Editing an antibody Fv against a Streptomyces monooxygenase

The target was an antibiotic biosynthesis monooxygenase from Streptomyces.

Target sequence: MTGDHRVLTLMWEARAPEGRGPDLLEWTRTRATELPDGPSAPLRTELFQAPQDRVLCLTWWRPEDGPDLPELPEPPPELITRAVHRWRFESVEVLAGT

Starting Fv, numbered sequentially along each chain: VH: EVQLQQSGPELVKPGASVKMSCKASGYTFTSKAMHWVKQKPGQGLEWIGYIITGFGSIKYNEKFKGKATLTSDKSSSTAYMELSSLTSEDSAVYYCARLGYFDYWGQGTLVTVSA VL: DIVMTQSPATLSVTPGDRVSLSCRASQSVSSSLHWYRQKSHESPRLLIKYASTLMSGIPSRFSGSGSGSDFTLSINSVEPEDVGVYYCQNNYNLLYTFGSGTKLEIK

The two are predicted to dock like this:
């Protein structure tokens, strides 16, 4: 393990009502841009969308940033069909690509 | 140090347009939302819209669609708002503020619409 | 739109008084409620974000509490510099709305 050893990843995944995926994505983008800047900023933030109106936000953090990592809030009830799925991951290996 | 510097006051005639600026410094301009807020004399605060330059995202309060146009210039870290077809109801101080909990505000641009 | 109702409209106090300002939302905003002070001829200044998080550089005499639809800003010992209008605002959805304000005055 090298430069990404012990990098922490927060997963935030939500599903909107049918046809509301774009609204949830816009809400999520706005909240993601409100994460800390400067020395307290995440290493990376990435937003994803998927079929069935799902939105994923991943944030990567240095080990020293924890344990109280900033998290995106719960969306308004009209933008989700169930509670946001939240998980914390620890990077164990990066496999080379192109 | 985050700073938002707005352009100076404007005295304009009804029916004209005005374009004001908000120059940002001290943070990554393109990754944060810039909001605009209206305050008429002796009245409260009213949200106009936001722009996030790096994502090409713009959202307006419905009350200001067709009235306000938000743009930005990445190279100068400057956000702009243009108000069109001015009436006396547009006379107000206009603030820029960043993020959705408005942690930093510009000093405001006074617009006075007078015949 | 989420309507933010602030009370009282005006509060006249003596330096050293403990005061509480109320903000009620027309529906739950969870903890997505923020407090500002606007001094005469100045732009608003963020005091507290997300109901209770005191911003850097704001004196510890300020505190916030509440969640859902009822929120309180407290000043445990008012100072003369605290005069101004206090606003609450929510960013729970993408329709950002402010309360009408509470004016704090010194007697």

All structures and binding effects here came from computation rather than measurement.

The first trial made VH S31T, K32Y and L99R in the starting design, the initial incumbent. S31 grazed target T33, and L99 rested on target E34. K32 hydrogen-bonded to the backbone of target T33 and L35 and lay against D37. Here is what the edits did: they lowered predicted affinity sharply. No reliable pose emerged. Tyrosine may have been a poor replacement for a flexible, positive lysine beside an aspartate.

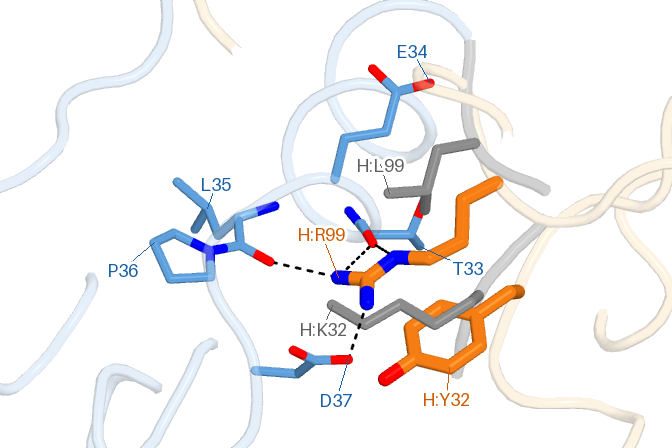
VH L99R and K32Y near target T33 to D37, with old side chains gray, new ones orange and target residues blue. Throughout, dashed lines are the polar contacts of just the one model drawn; some don't hold up in repeat predictions, and the text doesn't count them.

Trial 2 combined VH S31F and Y101L with VL N93Q. Y101 packed on target E34 and hydrogen-bonded to its backbone, while S31 brushed target T33 and N93 brushed W27, R31 and P76. The predicted outcome was a large loss of affinity. The complex could not be modelled confidently. Leucine lacks tyrosine's hydroxyl and ring, so a weaker hold on E34 was one possible cause.

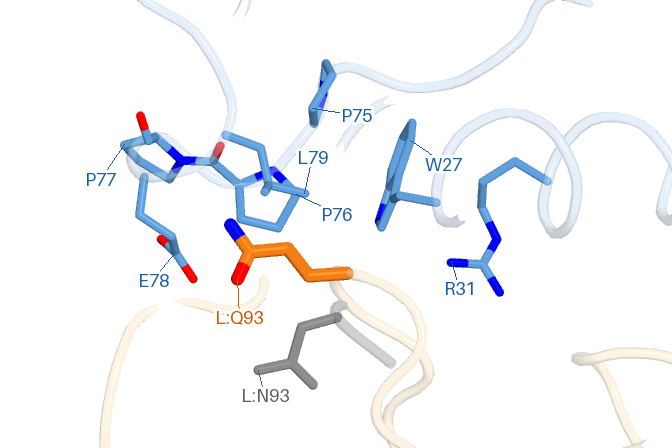
VL N93Q near target W27, R31 and P76, overlaid on the earlier pose.

Trial 3 made VH Y50F with VL N91V and Y96R. Y50 hydrogen-bonded to target E26 and T30. Target R31 had hydrogen bonds with both the N91 backbone and Y96. The substitutions greatly reduced modelled affinity and left the pose uncertain. Removing two hydroxyls and placing an arginine beside the target's own could each have contributed.

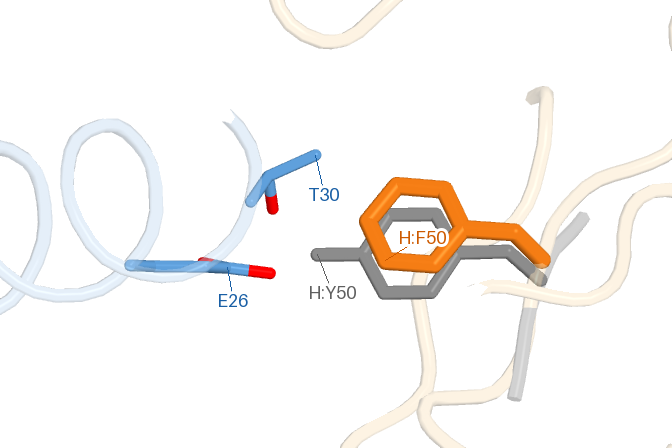
VH Y50F near target E26 and T30, overlaid on the earlier pose.

Trial 4 made VH K59D, R98Y, G100Y and Y101F. K59 had no lasting contact, R98 formed a salt bridge with target D37, and the G100 backbone and Y101 both hydrogen-bonded to target E34. Given these edits, the Fv was expected to bind far worse. No dependable pose was found. Three interacting CDR-H3 residues had changed at once, plausibly costing the charge pair and crowding E34.

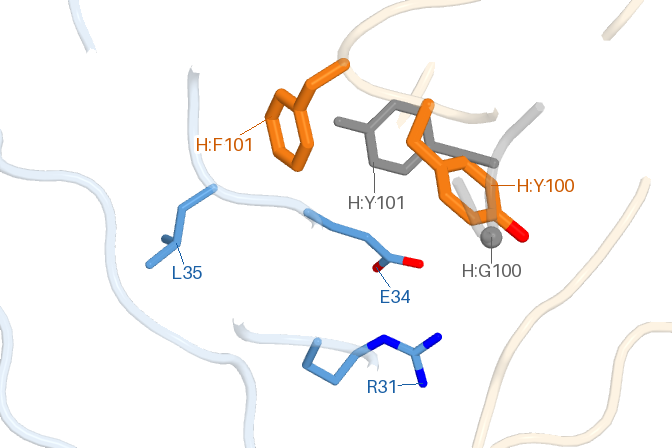
VH Y101F and G100Y near target R31, E34 and L35, overlaid on the earlier pose.

Trial 5 tried VH S31V, F55D, L99R and D103A. S31 skimmed target T33, F55 packed against R29, L99 lay on E34, and D103 had no regular partner. Once these were in the sequence, computed affinity was much lower. The pose was again unresolved. Arginine at 99 might seem suited to a glutamate, but it had now appeared in two losing sets, perhaps because it was too long.

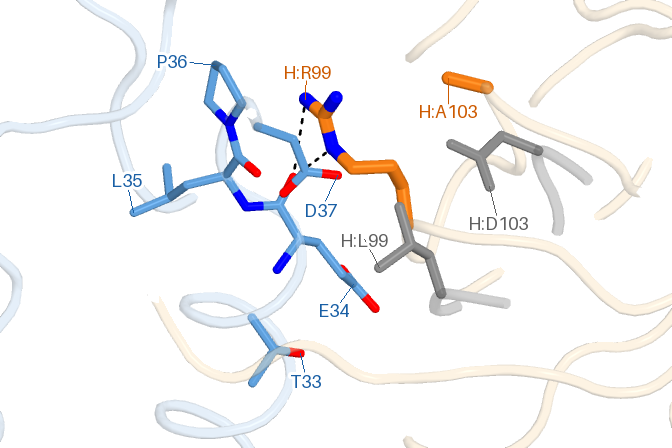
VH L99R and D103A with target T33 to D37.

Trial 6 paired VH K32N and R98K with VL Y50R. K32 and R98 both met target D37, K32 also held the nearby backbone, and VL Y50 lightly touched target R31 and E34. The edits cut predicted affinity steeply, leaving no trustworthy pose. Asparagine is shorter and uncharged, and lysine lacks arginine's forked hydrogen-bonding group, so the grip around D37 may have loosened.

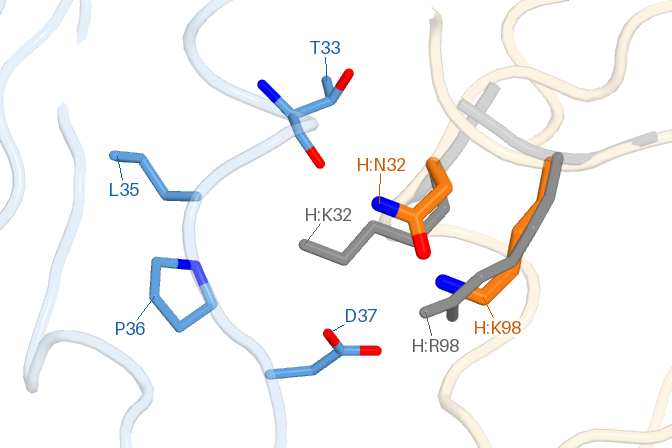
VH K32N and R98K near target T33, L35, P36 and D37, overlaid on the earlier pose.

Trial 7 made VH A33R with VL N91E and Y92W. A33 grazed target T33. The backbones of N91 and Y92 hydrogen-bonded to target R31 and W27 respectively, and Y92 covered target P76 and P77. The prediction was a large drop in affinity. No placement was convincing. All three side chains grew, which may have overfilled the interface.

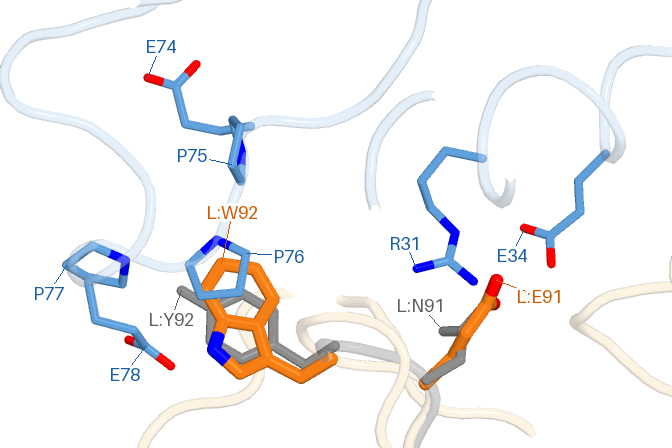
VL Y92W and N91E near target R31, E34 and E74 to E78, overlaid on the earlier pose.

Trial 8 made VH F55S and K59N with VL N91D. F55 leaned on target R29, K59 had no stable contact, and the N91 backbone bonded to target R31. These substitutions reduced predicted affinity. D91 kept that bond and added a salt bridge to R31, but also sat near the negative target E34. S55 lost R29, and N59 only brushed target E26. Elsewhere, VH K32 gained a salt bridge to target D37 and VL Y50 a hydrogen bond to E34, while VL Y92 left P77. Repulsion from E34 may have offset the gains.

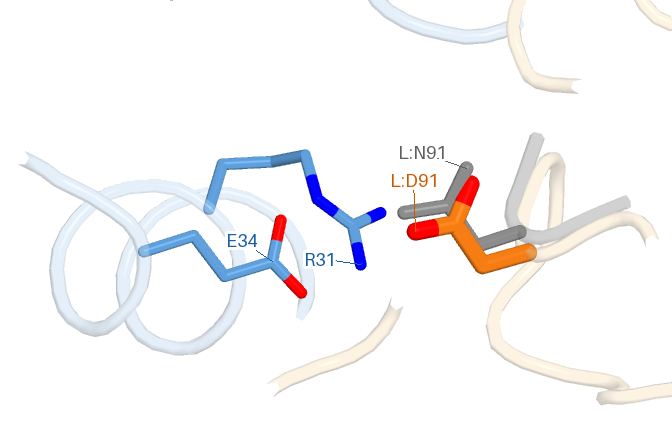
VL N91D with target R31 and E34.

Trial 9 made VH Y27R and L99N with VL N93G. Y27 skimmed target D37, L99 packed on E34, and N93 lightly touched W27, R31 and P76. With these edits, the Fv was expected to bind better, and it became the incumbent. R27 lay against target G38, N99 still packed on E34, and the G93 backbone hydrogen-bonded to target R31. VL Y96 gained a bond to E34, although VH Y50 lost its bond to target E26. Glycine perhaps let CDR-L3 settle closer, but no edit was tested alone.

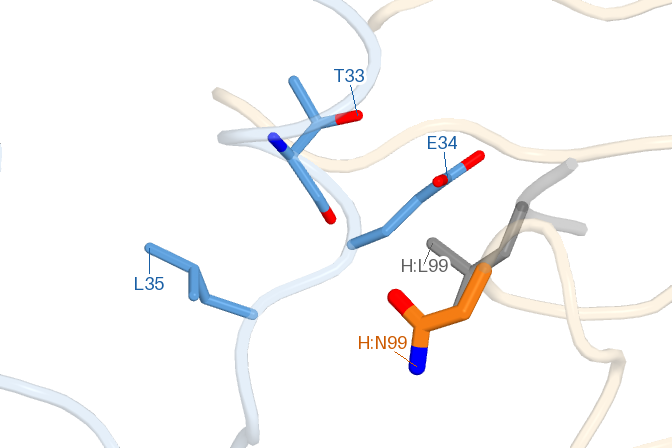
VH L99N with target T33, E34 and L35.

Trial 10 added VH S31G and A33P with VL S30Y and Y92R. S31 and A33 grazed target T33, and S30 had no steady partner. Y92 bonded through its backbone to target W27 and rested on P76. With the set in place, predicted affinity was higher, and all four edits were carried forward. G31 still grazed T33, P33 packed on target T33 and E34, Y30 reached target E74, and R92 kept both contacts. The added packing probably outweighed the loss of VH I52 and F55 contacts with target R29.

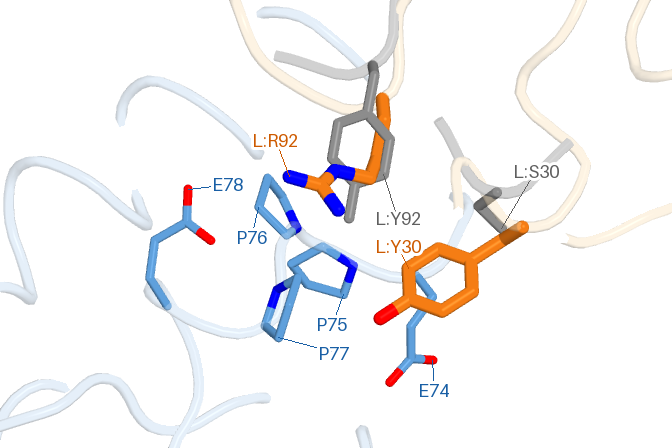
VL Y92R and S30Y with target E74 to E78.

Trial 11 made VH G31Y and P33I with VL G93K. G31 brushed target T33, P33 lay on T33 and E34, and the G93 backbone bonded to target R31. The edits lowered computed affinity greatly. Y31 gained nothing, I33 added a backbone bond to T33, and K93 traded R31 for a salt bridge with target E78. VH Y101 lost its bond to target E34, VL R92 its bond to W27, and VL Y30 its packing on E74. The larger side chains may have shifted the loops away from these partners.

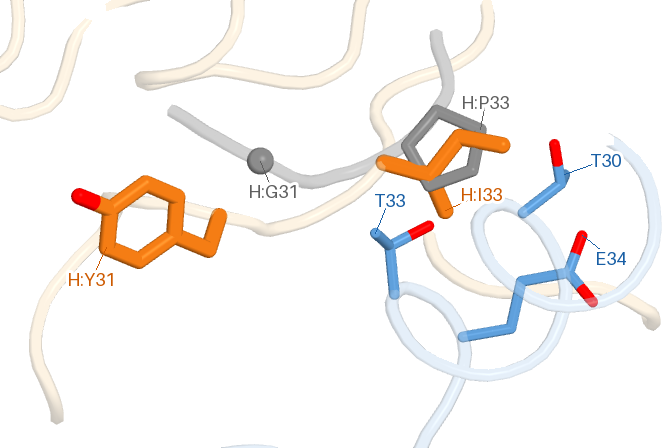
VH P33I and G31Y with target T30, T33 and E34.

Trial 12 made VH G31S and I52W with VL R92Q. G31 skimmed target T33, I52 packed on T30 and T33, and R92 held W27 and P76. The predicted result was a large loss of affinity. W52 extended to target R29, and Q92 added hydrogen bonds to the backbone of target E74 and P75. However, VH P33 lost its packing and VH Y50 its bond to target T30. Tryptophan may have wedged its neighbours off the helix.

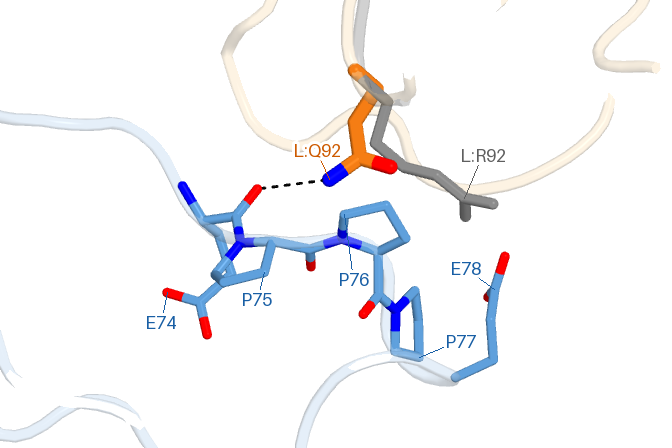
VL R92Q with target E74 to E78.

Trial 13 made VH K32R and Y50A with VL Y30F. K32 held the backbone of target T33 and L35 and touched D37, Y50 hydrogen-bonded to target T30, and Y30 lay on target E74. The substitutions strongly reduced modelled affinity. R32 added a salt bridge to D37 and a bond to the target P36 backbone, and F30 moved to target P77. A50 made no lasting contact, and VL N91 lost its bond to target R31. Losing the T30 and R31 bonds plausibly outweighed arginine's gains.

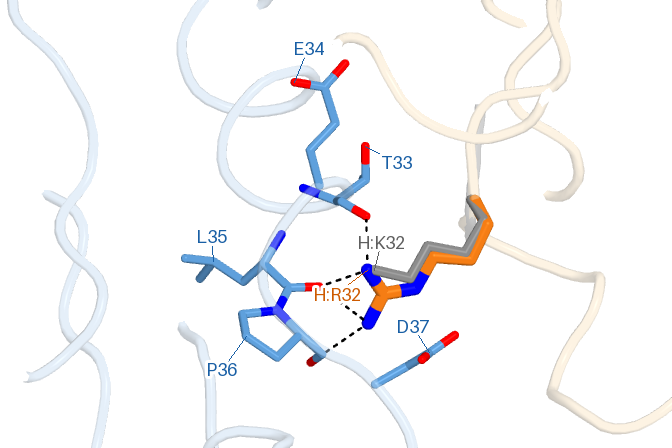
VH K32R with target T33 to D37.

Trial 14 combined VH K32F with VL N91H, L94M and Y96F. K32 gripped target T33, L35 and D37, N91 and Y96 hydrogen-bonded to target R31, and L94 packed on target E26, W27 and T30. So edited, the Fv was expected to bind far worse. No credible pose remained. The phenylalanine side chains could not hydrogen-bond as lysine and tyrosine had, a likely contributor.

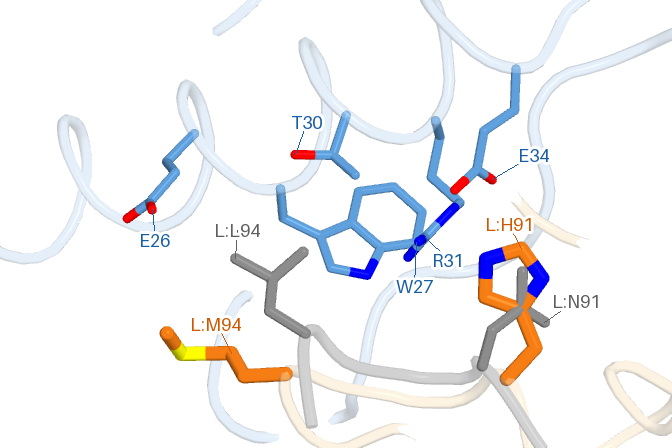
VL L94M and N91H near target E26, W27, T30, R31 and E34, overlaid on the earlier pose.

Trial 15 made VH R27Y and Y50R with VL R92L. R27 by then formed a salt bridge with target D37, Y50 bonded to T30, and R92 held W27 and P76. Once these edits were in, predicted affinity was higher, and the variant became the incumbent. The restored Y27 only grazed D37, R50 kept the T30 bond, L92 kept both contacts, and VH P33 slipped off target E34. These contacts did not explain the gain, although leucine suits a nonpolar proline ring and arginine might favor the nearby acidic target E26.

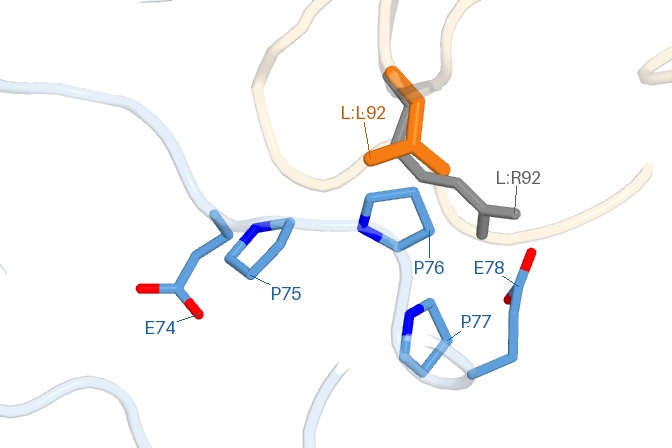
VL R92L with target E74 to E78.

Trial 16 made VH I52M and R98Y with VL Y50L and Y96F. I52 packed on target T33, R98 paired with D37, VL Y50 rested on P73, and Y96 hydrogen-bonded to R31 and E34. The edits sharply lowered predicted affinity, and the pose became unreliable. Losing both the salt bridge and the Y96 hydroxyl was a plausible cause.

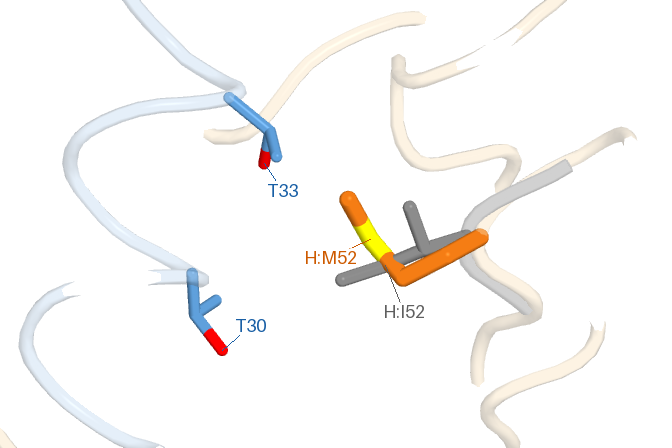
VH I52M near target T30 and T33, overlaid on the earlier pose.

The best design came from trial 15. It carried VH S31G, A33P, Y50R and L99N with VL S30Y, Y92L and N93G, had a confidently modelled interface, and was predicted to bind far better than the start.

Final sequence: VH: EVQLQQSGPELVKPGASVKMSCKASGYTFTGKPMHWVKQKPGQGLEWIGRIITGFGSIKYNEKFKGKATLTSDKSSSTAYMELSSLTSEDSAVYYCARNGYFDYWGQGTLVTVSA VL: DIVMTQSPATLSVTPGDRVSLSCRASQSVYSSLHWYRQKSHESPRLLIKYASTLMSGIPSRFSGSGSGSDFTLSINSVEPEDVGVYYCQNNLGLLYTFGSGTKLEIK

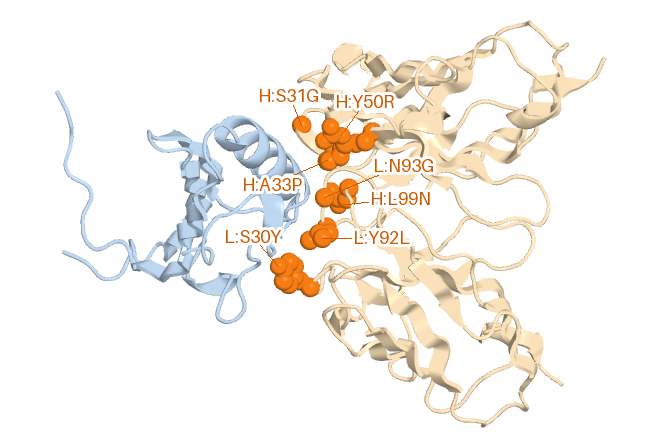
The final complex, with the target pale blue, the binder pale orange and side chains differing from the start as orange spheres.

Because edits always came in groups, the preferences at single positions remained inferences. The predictions favored positive side chains, VH K32 and R98, beside target D37, with K32 also bonding to the target backbone. Around target R31 and E34 they favored neutral hydrogen-bonding residues: VH Y101, VL N91 and VL Y96. Every set that altered one of these five lost predicted affinity.

They also favored a hydrogen-bonding side chain at VH 50 for target T30, compact packing by VH P33 and I52 on target T33, and VL L94 against target E26, W27 and T30. Glycine suited VH 31 and VL 93, the latter bonding to target R31 through its backbone. Along the target's proline-rich loop, VL Y50, Y30 and L92 supplied packing on P73, E74 and P76, and position 92 kept its backbone bond to W27 with several different side chains.

The predictions argued against extra bulk at VH 31, 33 and 52, arginine at VH 99, and an acid at VL 91 near target E34. Above all, they disfavored new contacts that came at the expense of the hydrogen bonds to the target helix from W27 to E34.